# A nanobody against tubulin-folding cofactor B

The target is tubulin-folding cofactor B from a rosid plant, possibly a single domain of it.

Target sequence: MYNGTFRKFKEKLASQNPSILESKISDHYMEDLCANIKVGDRCEVEPGEKRGVVKFVGRAQSLAPGFWVGVQYDEPLGKHDGMVKGTRYFDCPPLHGAMVRPDKVKVCIE

Starting nanobody (VHH), numbered sequentially along the chain: EVQLVESGGGLVQAGGSLRLSCVASGITISGDNMAWYRQPPGNERDWVATIDDDETLYADSVKGRFTVSRDNAKNTLYLQMNSLEPEDTATYYCWDIDNNIWGQGTLVTVSS

The predicted pose of the binder on its target:
Amino acid sequence: MYNGTFRKFKEKLASQNPSILESKISDHYMEDLCANIKVGDRCEVEPGEKRGVVKFVGRAQSLAPGFWVGVQYDEPLGKHDGMVKGTRYFDCPPLHGAMVRPDKVKVCIE
Amino acid sequence: EVQLVESGGGLVQAGGSLRLSCVASGITISGDNMAWYRQPPGNERDWVATIDDDETLYADSVKGRFTVSRDNAKNTLYLQMNSLEPEDTATYYCWDIDNNIWGQGTLVTVSS
Repeated sequence: MYNGTFRKFKEKLASQNPSILESKISDHYMEDLCANIKVGDRCEVEPGEKRGVVKFVGRAQSLAPGFWVGVQYDEPLGKHDGMVKGTRYFDCPPLHGAMVRPDKVKVCIE
Repeated sequence: EVQLVESGGGLVQAGGSLRLSCVASGITISGDNMAWYRQPPGNERDWVATIDDDETLYADSVKGRFTVSRDNAKNTLYLQMNSLEPEDTATYYCWDIDNNIWGQGTLVTVSS
């Protein structure tokens, strides 16, 4: 599940121009951005600099085509526990999990 | 134009209660992931509570004493604070996590 801001943004784009949204969502969407994101990395997620740890990197068929990053937040700032639409991508405490697009994830250097 | 405004803070004696309100304008908070944070004097902001729809979570330090709730018709988030302790003294902030909007805060001072 996206965080609410990202979900609302994507839904707004689809309502304005469905063809554009469909052409941007392929099985390779944002694959290149995953090159430097690895499970176990500390990260911050936009918006709000939500701190956490990367728990999943890959395609998530139950969500949408292309690549996703699953994050366990340090605080309960997410939407789920790692299970989304019946598919378990990772495990975390309730409301600590989010599935986000890779462009929203900044891996922490420190 | 878009803002969250907290109210209901003030001076209260230990053991007392306060109810904080967070009124949203320019956005609708129904269905949003919302949180309360607090910043004790001279310290960083600490997470207090989160609500997503009807699912709620609390920091261990406030569990059993604080209750977060939301009135969608009034576009308002609440924090009911009972059995207040001096350690609860802080500026309390609401945060619409989904829209990344913070309120300006309301000061709660708990005297012994």

The site comprises the target's loop residues Pro47, Gly48, Glu75 to Lys79, Pro94 and Leu95, plus Lys50 and His96 in strands. Structures and binding changes alike are computed, not measured in the lab. Every mutation is in the binder, and each candidate is built from and compared with the best design so far.

## The CDR loops around the site

Per the model, binding after p.Glu55Ile and p.Leu57Phe moves sharply downward. Both original CDR2 residues rest against the target's Leu95, and Leu57 also meets Pro76. The candidate has no reliable pose, and neither mutation can be singled out.

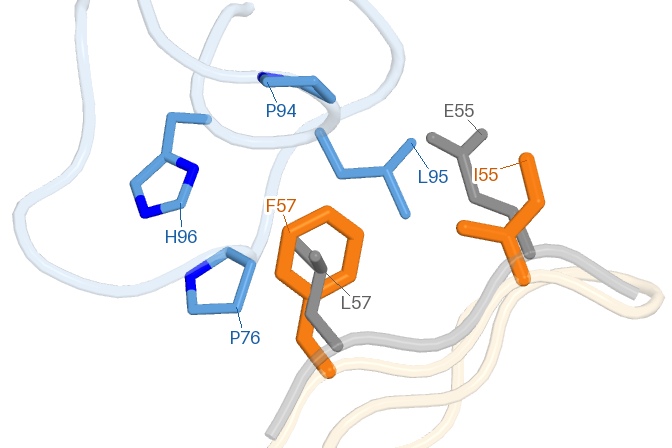
p.Glu55Ile and p.Leu57Phe near Pro76 and Leu95, with old side chains gray, new ones orange and target residues blue. Dashes in these pictures mark polar contacts in a single prediction; the description keeps to bonds found in a majority of the models.

As a result of p.Thr28Glu and p.Gly31Trp, much predicted affinity is lost. In CDR1, Thr28 has no consistent target contact and Gly31 only grazes the target's Arg7. The model cannot place this candidate confidently, and those sparse contacts do not explain why.

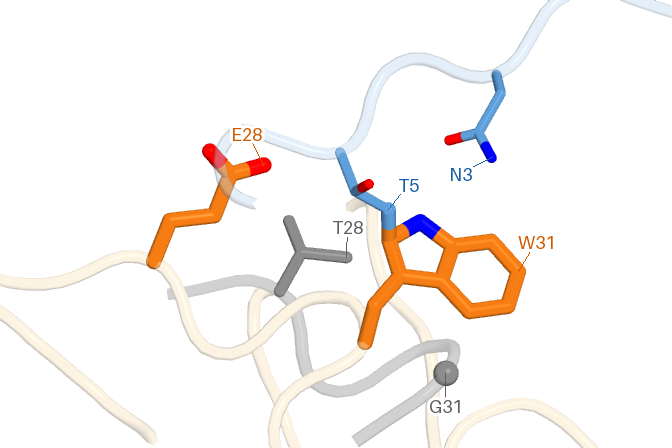
p.Thr28Glu and p.Gly31Trp with the target's Asn3 and Thr5.

For predicted binding, p.Glu55Thr with p.Ile97Val is beneficial. The shorter side chains keep their partners on the target, Leu95 for Thr55 and Leu77 for Val97 in CDR3. The binder's Asn33 shifts a backbone hydrogen bond from Leu77 to Pro76 and now leans against Leu77, while Thr50 loses its bond to Pro76. The loops may settle better, though credit cannot be divided. Both mutations are carried forward.

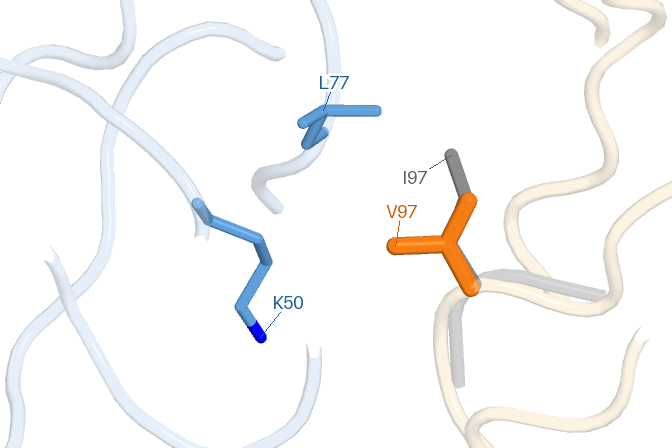
p.Ile97Val with the target's Lys50 and Leu77.

## CDR2 across Pro76, Lys79 and Leu95

The p.Thr50Arg candidate is predicted to be a much weaker binder. Thr50 sits against the target's Pro76, whereas arginine bonds to the backbone of Pro76 and Gly78 and touches Leu77. The binder's Asn33 loses those same contacts, regaining only its bond to Leu77's backbone. The long side chain seems to displace its neighbor.

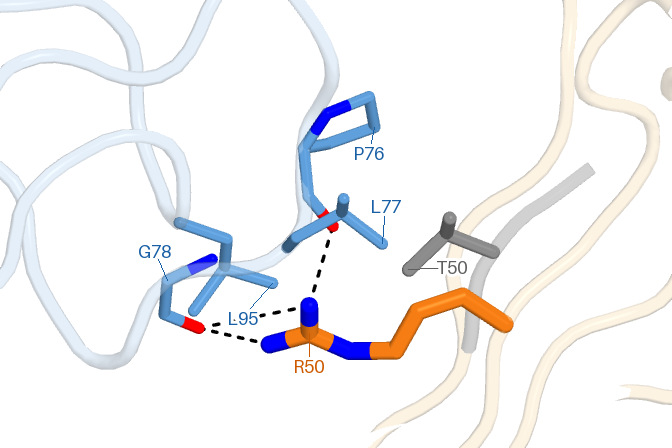
p.Thr50Arg with the target's Pro76, Leu77 and Gly78.

Looking at p.Asp52Arg, the computed verdict is favorable. Asp52 forms a salt bridge with the target's Lys79 and touches Leu95. Arginine lies along both and hydrogen-bonds to Lys79's backbone. Its reach and long aliphatic stem may outweigh the loss of that bridge, of the binder's Asp98 bridge to Lys79, and of Trp95's contact with the target's Lys50. The mutation is kept.

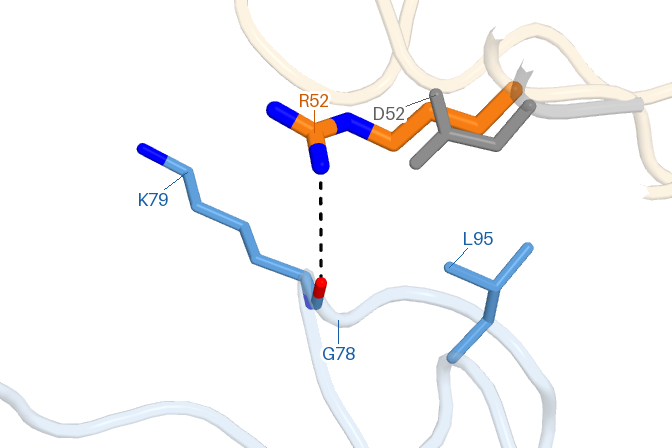
p.Asp52Arg with the target's Gly78, Lys79 and Leu95.

Modelled binding after p.Thr50Ser and p.Leu57Ile moves neither up nor down. Serine stays against the target's Pro76 and adds a backbone hydrogen bond there. Isoleucine keeps Pro76 and Leu95 and reaches Pro94, while the binder's Trp95 regains Lys50. These conservative changes appear tolerated, but are not adopted.

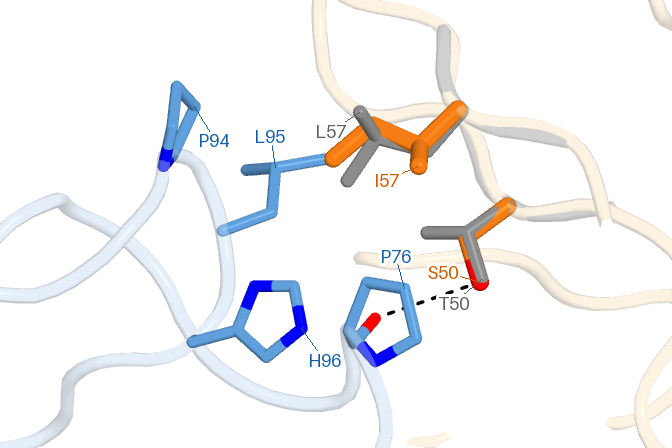
p.Thr50Ser and p.Leu57Ile near the target's Pro76, Pro94 and Leu95, with the old binder laid onto the new pose.

With p.Thr55Asn, predicted affinity falls steeply. Threonine nestles against the target's Leu95, but asparagine scarcely reaches it, and the binder's Asn33 loses its packing with Leu77. A polar amide probably covers leucine less well than threonine's methyl group does.

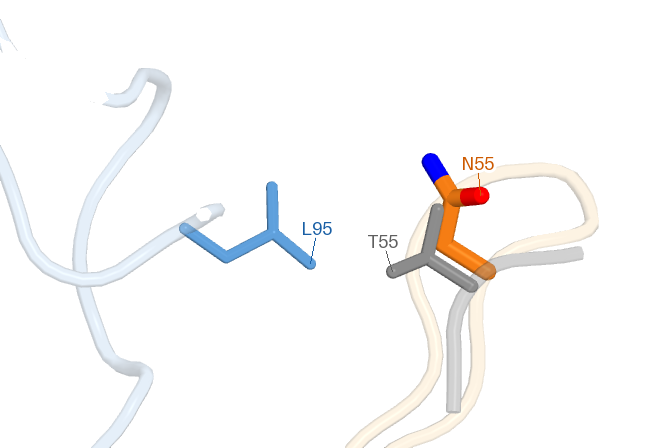
p.Thr55Asn with the target's Leu95.

## CDR1 beside Leu77 and Gly78

For binding to the target, p.Asn33Thr is predicted to be beneficial. Threonine retains asparagine's contact with the target's Leu77 and its bond to Gly78's backbone, giving up the bond to Pro76. The binder's Val97 now also meets Lys50. A compact, partly nonpolar side chain plausibly fits better beside the leucine, and Thr33 is carried forward.

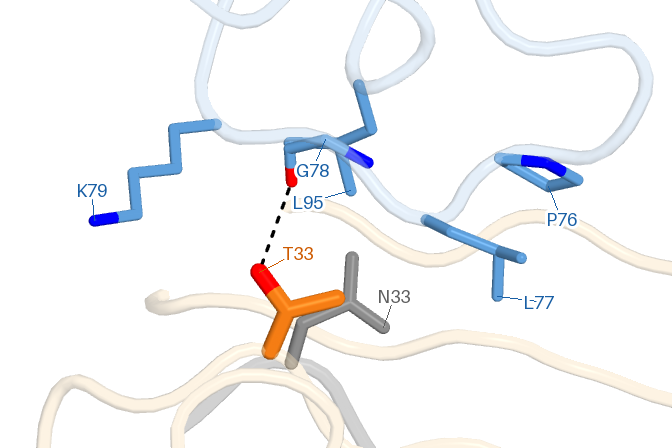
p.Asn33Thr with the target's Pro76, Leu77 and Gly78.

The p.Ala35Tyr candidate is a far weaker binder in the model. Ala35 just brushes the target's Leu77, and with tyrosine no dependable pose emerges. A light contact need not mean spare room, and the ring may simply not fit.

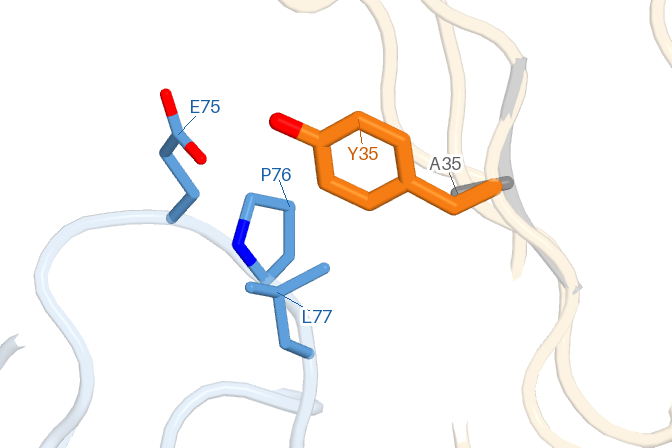
p.Ala35Tyr near the target's Glu75, Pro76 and Leu77, laid onto the earlier design's pose.

## The flanks at Leu95 and Pro47

For p.Leu57Ile alone, the predicted verdict is neutral. Isoleucine again adds the target's Pro94 to leucine's contacts with Pro76 and Leu95. Either aliphatic shape seems adequate for this nonpolar patch, and Leu57 stays.

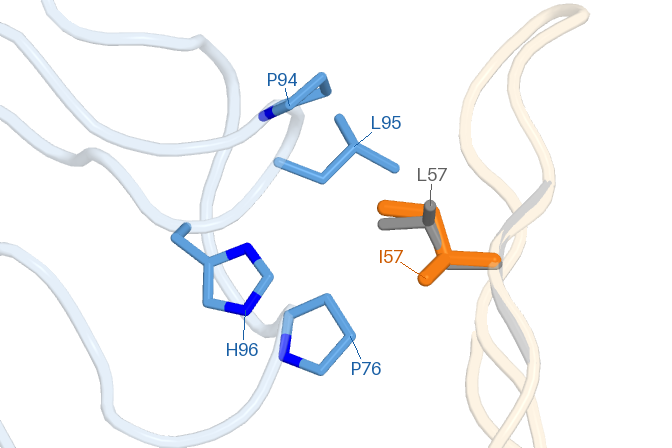
p.Leu57Ile with the target's Pro76, Pro94 and Leu95.

Per the model, binding after p.Asn100Ile drops a long way. Asn100 in CDR3 rests on the target's Pro47. Isoleucine touches Gly48 as well, but the binder's Val97 loses Lys50. A branched, hydrophobic residue may nudge CDR3 out of position.

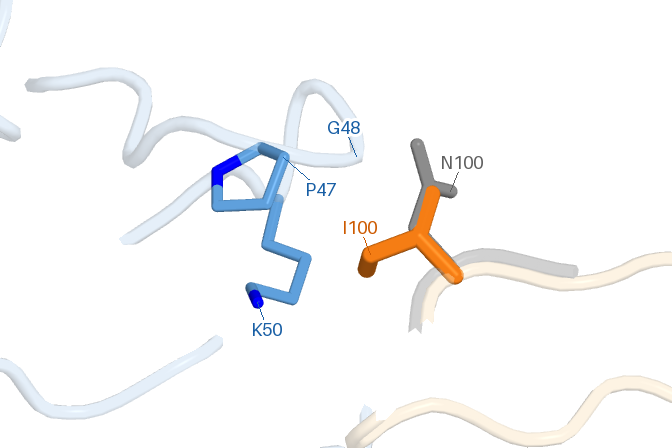
p.Asn100Ile with the target's Pro47, Gly48 and Lys50.

As a result of p.Arg52Gly and p.Thr55Gly, computed affinity is greatly reduced. Arg52 and Thr55 both cover the target's Leu95, with Arg52 also lying along Lys79, but the glycines only skim Leu95. Lys79 gains a hydrogen bond from the binder's Gly31 backbone and a salt bridge with Asp98. These apparently cannot offset the lost packing or a more flexible CDR2, although the two mutations are not separated.

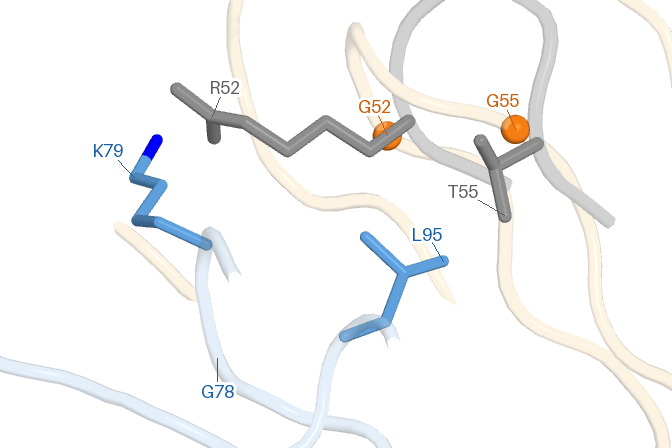
p.Arg52Gly and p.Thr55Gly with the target's Lys79 and Leu95.

## Around Pro76, Leu77 and the neighboring loops

For predicted binding, p.Thr50Leu is strongly detrimental. In the best design so far, Thr50 both touches the target's Pro76 and bonds to its backbone. Leucine is larger, lacks the hydroxyl and yields no convincing pose. Together with the arginine and serine candidates, this suggests a tight space suited to a small polar residue.

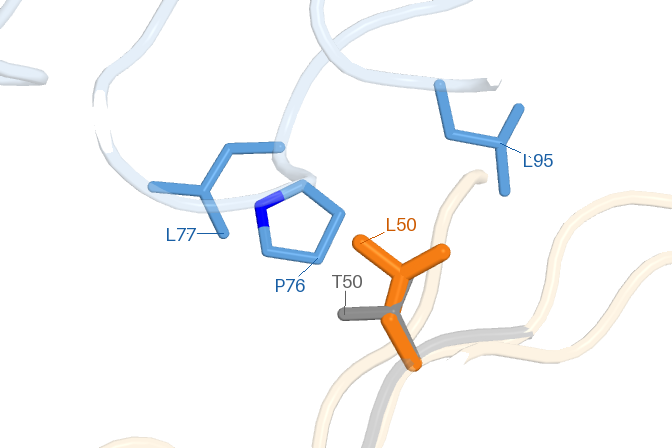
p.Thr50Leu near the target's Pro76, Leu77 and Leu95, laid onto the earlier design's pose.

The p.Val97Glu candidate is expected to bind much more weakly. Valine sits against the target's Lys50 and Leu77, and with glutamate the model settles on no clear arrangement. Despite the nearby lysine, burying a charge beside leucine is probably too costly.

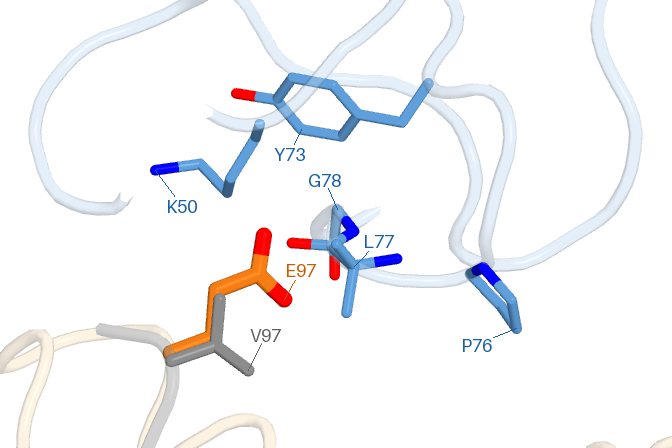
p.Val97Glu near the target's Lys50, Tyr73 and Leu77, laid onto the earlier design's pose.

Looking at p.Asn100Ser, the modelled verdict is neutral. Serine meets the target's Pro47 as asparagine does. Given the isoleucine result, this edge seems to prefer small polar side chains. Asn100 is retained.

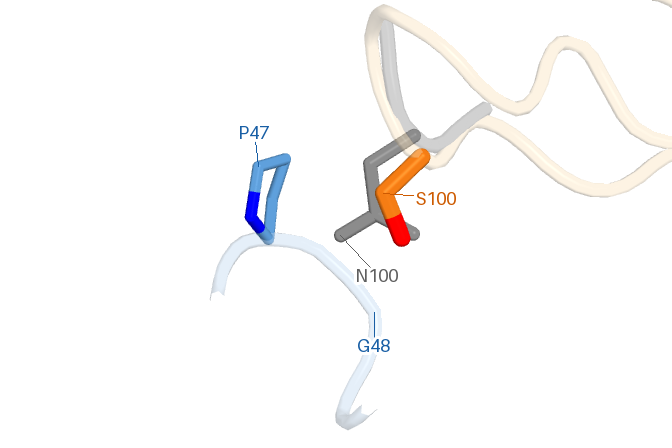
p.Asn100Ser with the target's Pro47 and Gly48.

Predicted binding after p.Thr33Trp moves far downward. Threonine fits against the target's Leu77 and bonds to Gly78's backbone, while the tryptophan candidate cannot be placed with confidence. The indole is likely too bulky for so close an approach to the loop.

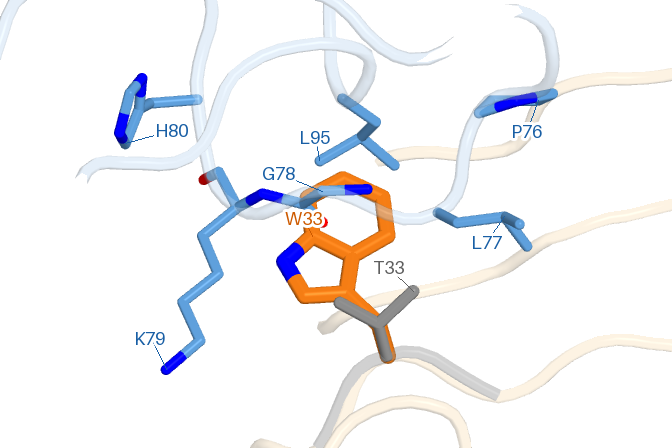
p.Thr33Trp near the target's Leu77, Gly78 and Lys79, laid onto the earlier design's pose.

With p.Leu57Tyr, a great deal of predicted affinity is lost. Tyrosine keeps leucine's contacts with the target's Pro76 and Leu95, adds His96 and bonds to Pro94's backbone. Across the interface, however, the binder's Val97 loses Lys50. The ring may tilt the binder, which would also fit the earlier candidate containing Phe57, though the contacts leave the size of the drop unexplained.

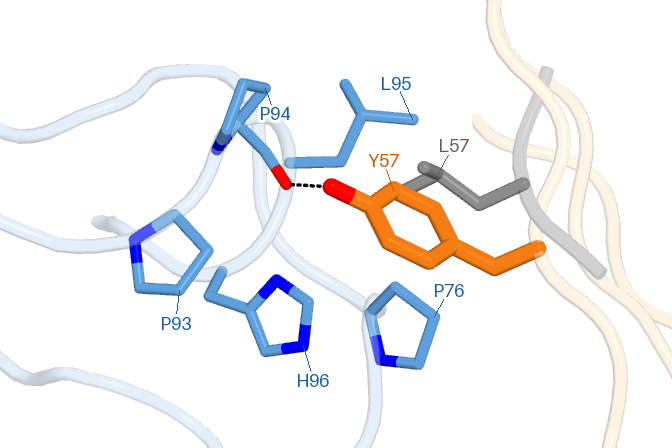
p.Leu57Tyr with the target's Pro76, Pro94, Leu95 and His96.

## What the target wants

The best design overall carries p.Asn33Thr, p.Asp52Arg, p.Glu55Thr and p.Ile97Val. It has a confidently modelled interface and is predicted to bind far better than the start.

Final sequence: EVQLVESGGGLVQAGGSLRLSCVASGITISGDTMAWYRQPPGNERDWVATIRDDTTLYADSVKGRFTVSRDNAKNTLYLQMNSLEPEDTATYYCWDVDNNIWGQGTLVTVSS

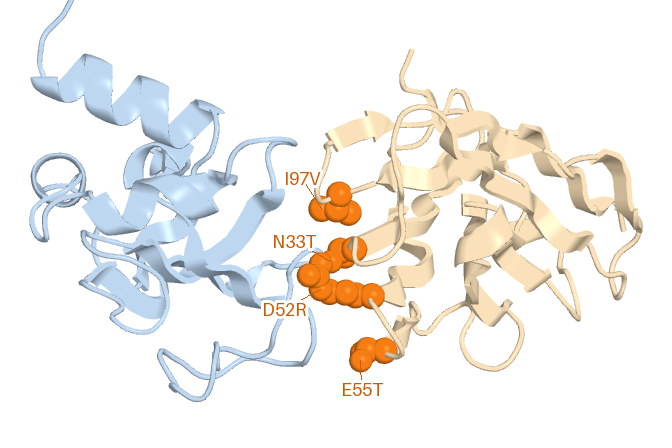
The final complex, with the target pale blue, the binder pale orange and side chains that differ from the start as orange spheres.

The predictions favor a close fit around the target's Glu75 to Lys79 loop and Leu95. At binder positions 33 and 50, they favor small hydroxyl-bearing residues that bond to the loop's backbone. Position 97 suits a compact hydrophobic residue against Leu77 and Lys50. Around the target's Leu95, the preferred set is arginine at 52, threonine at 55 and leucine or isoleucine at 57. Asparagine or serine serves at 100, beside Pro47.

The binder's Tyr37, Trp47 and Trp95 are never varied but also carry the modelled interface. Tyr37 bonds to the target's Glu75, Trp47 covers Glu75 and Pro76, and Trp95 meets Lys50 and Leu77.

The predictions disfavor bulk at binder positions 33, 35 and 50, an aromatic ring at 57, asparagine at 55, glycines at both 52 and 55, glutamate at 97 and isoleucine at 100. Extra hydrogen bonds or salt bridges do not by themselves improve predicted binding, especially when existing packing is lost.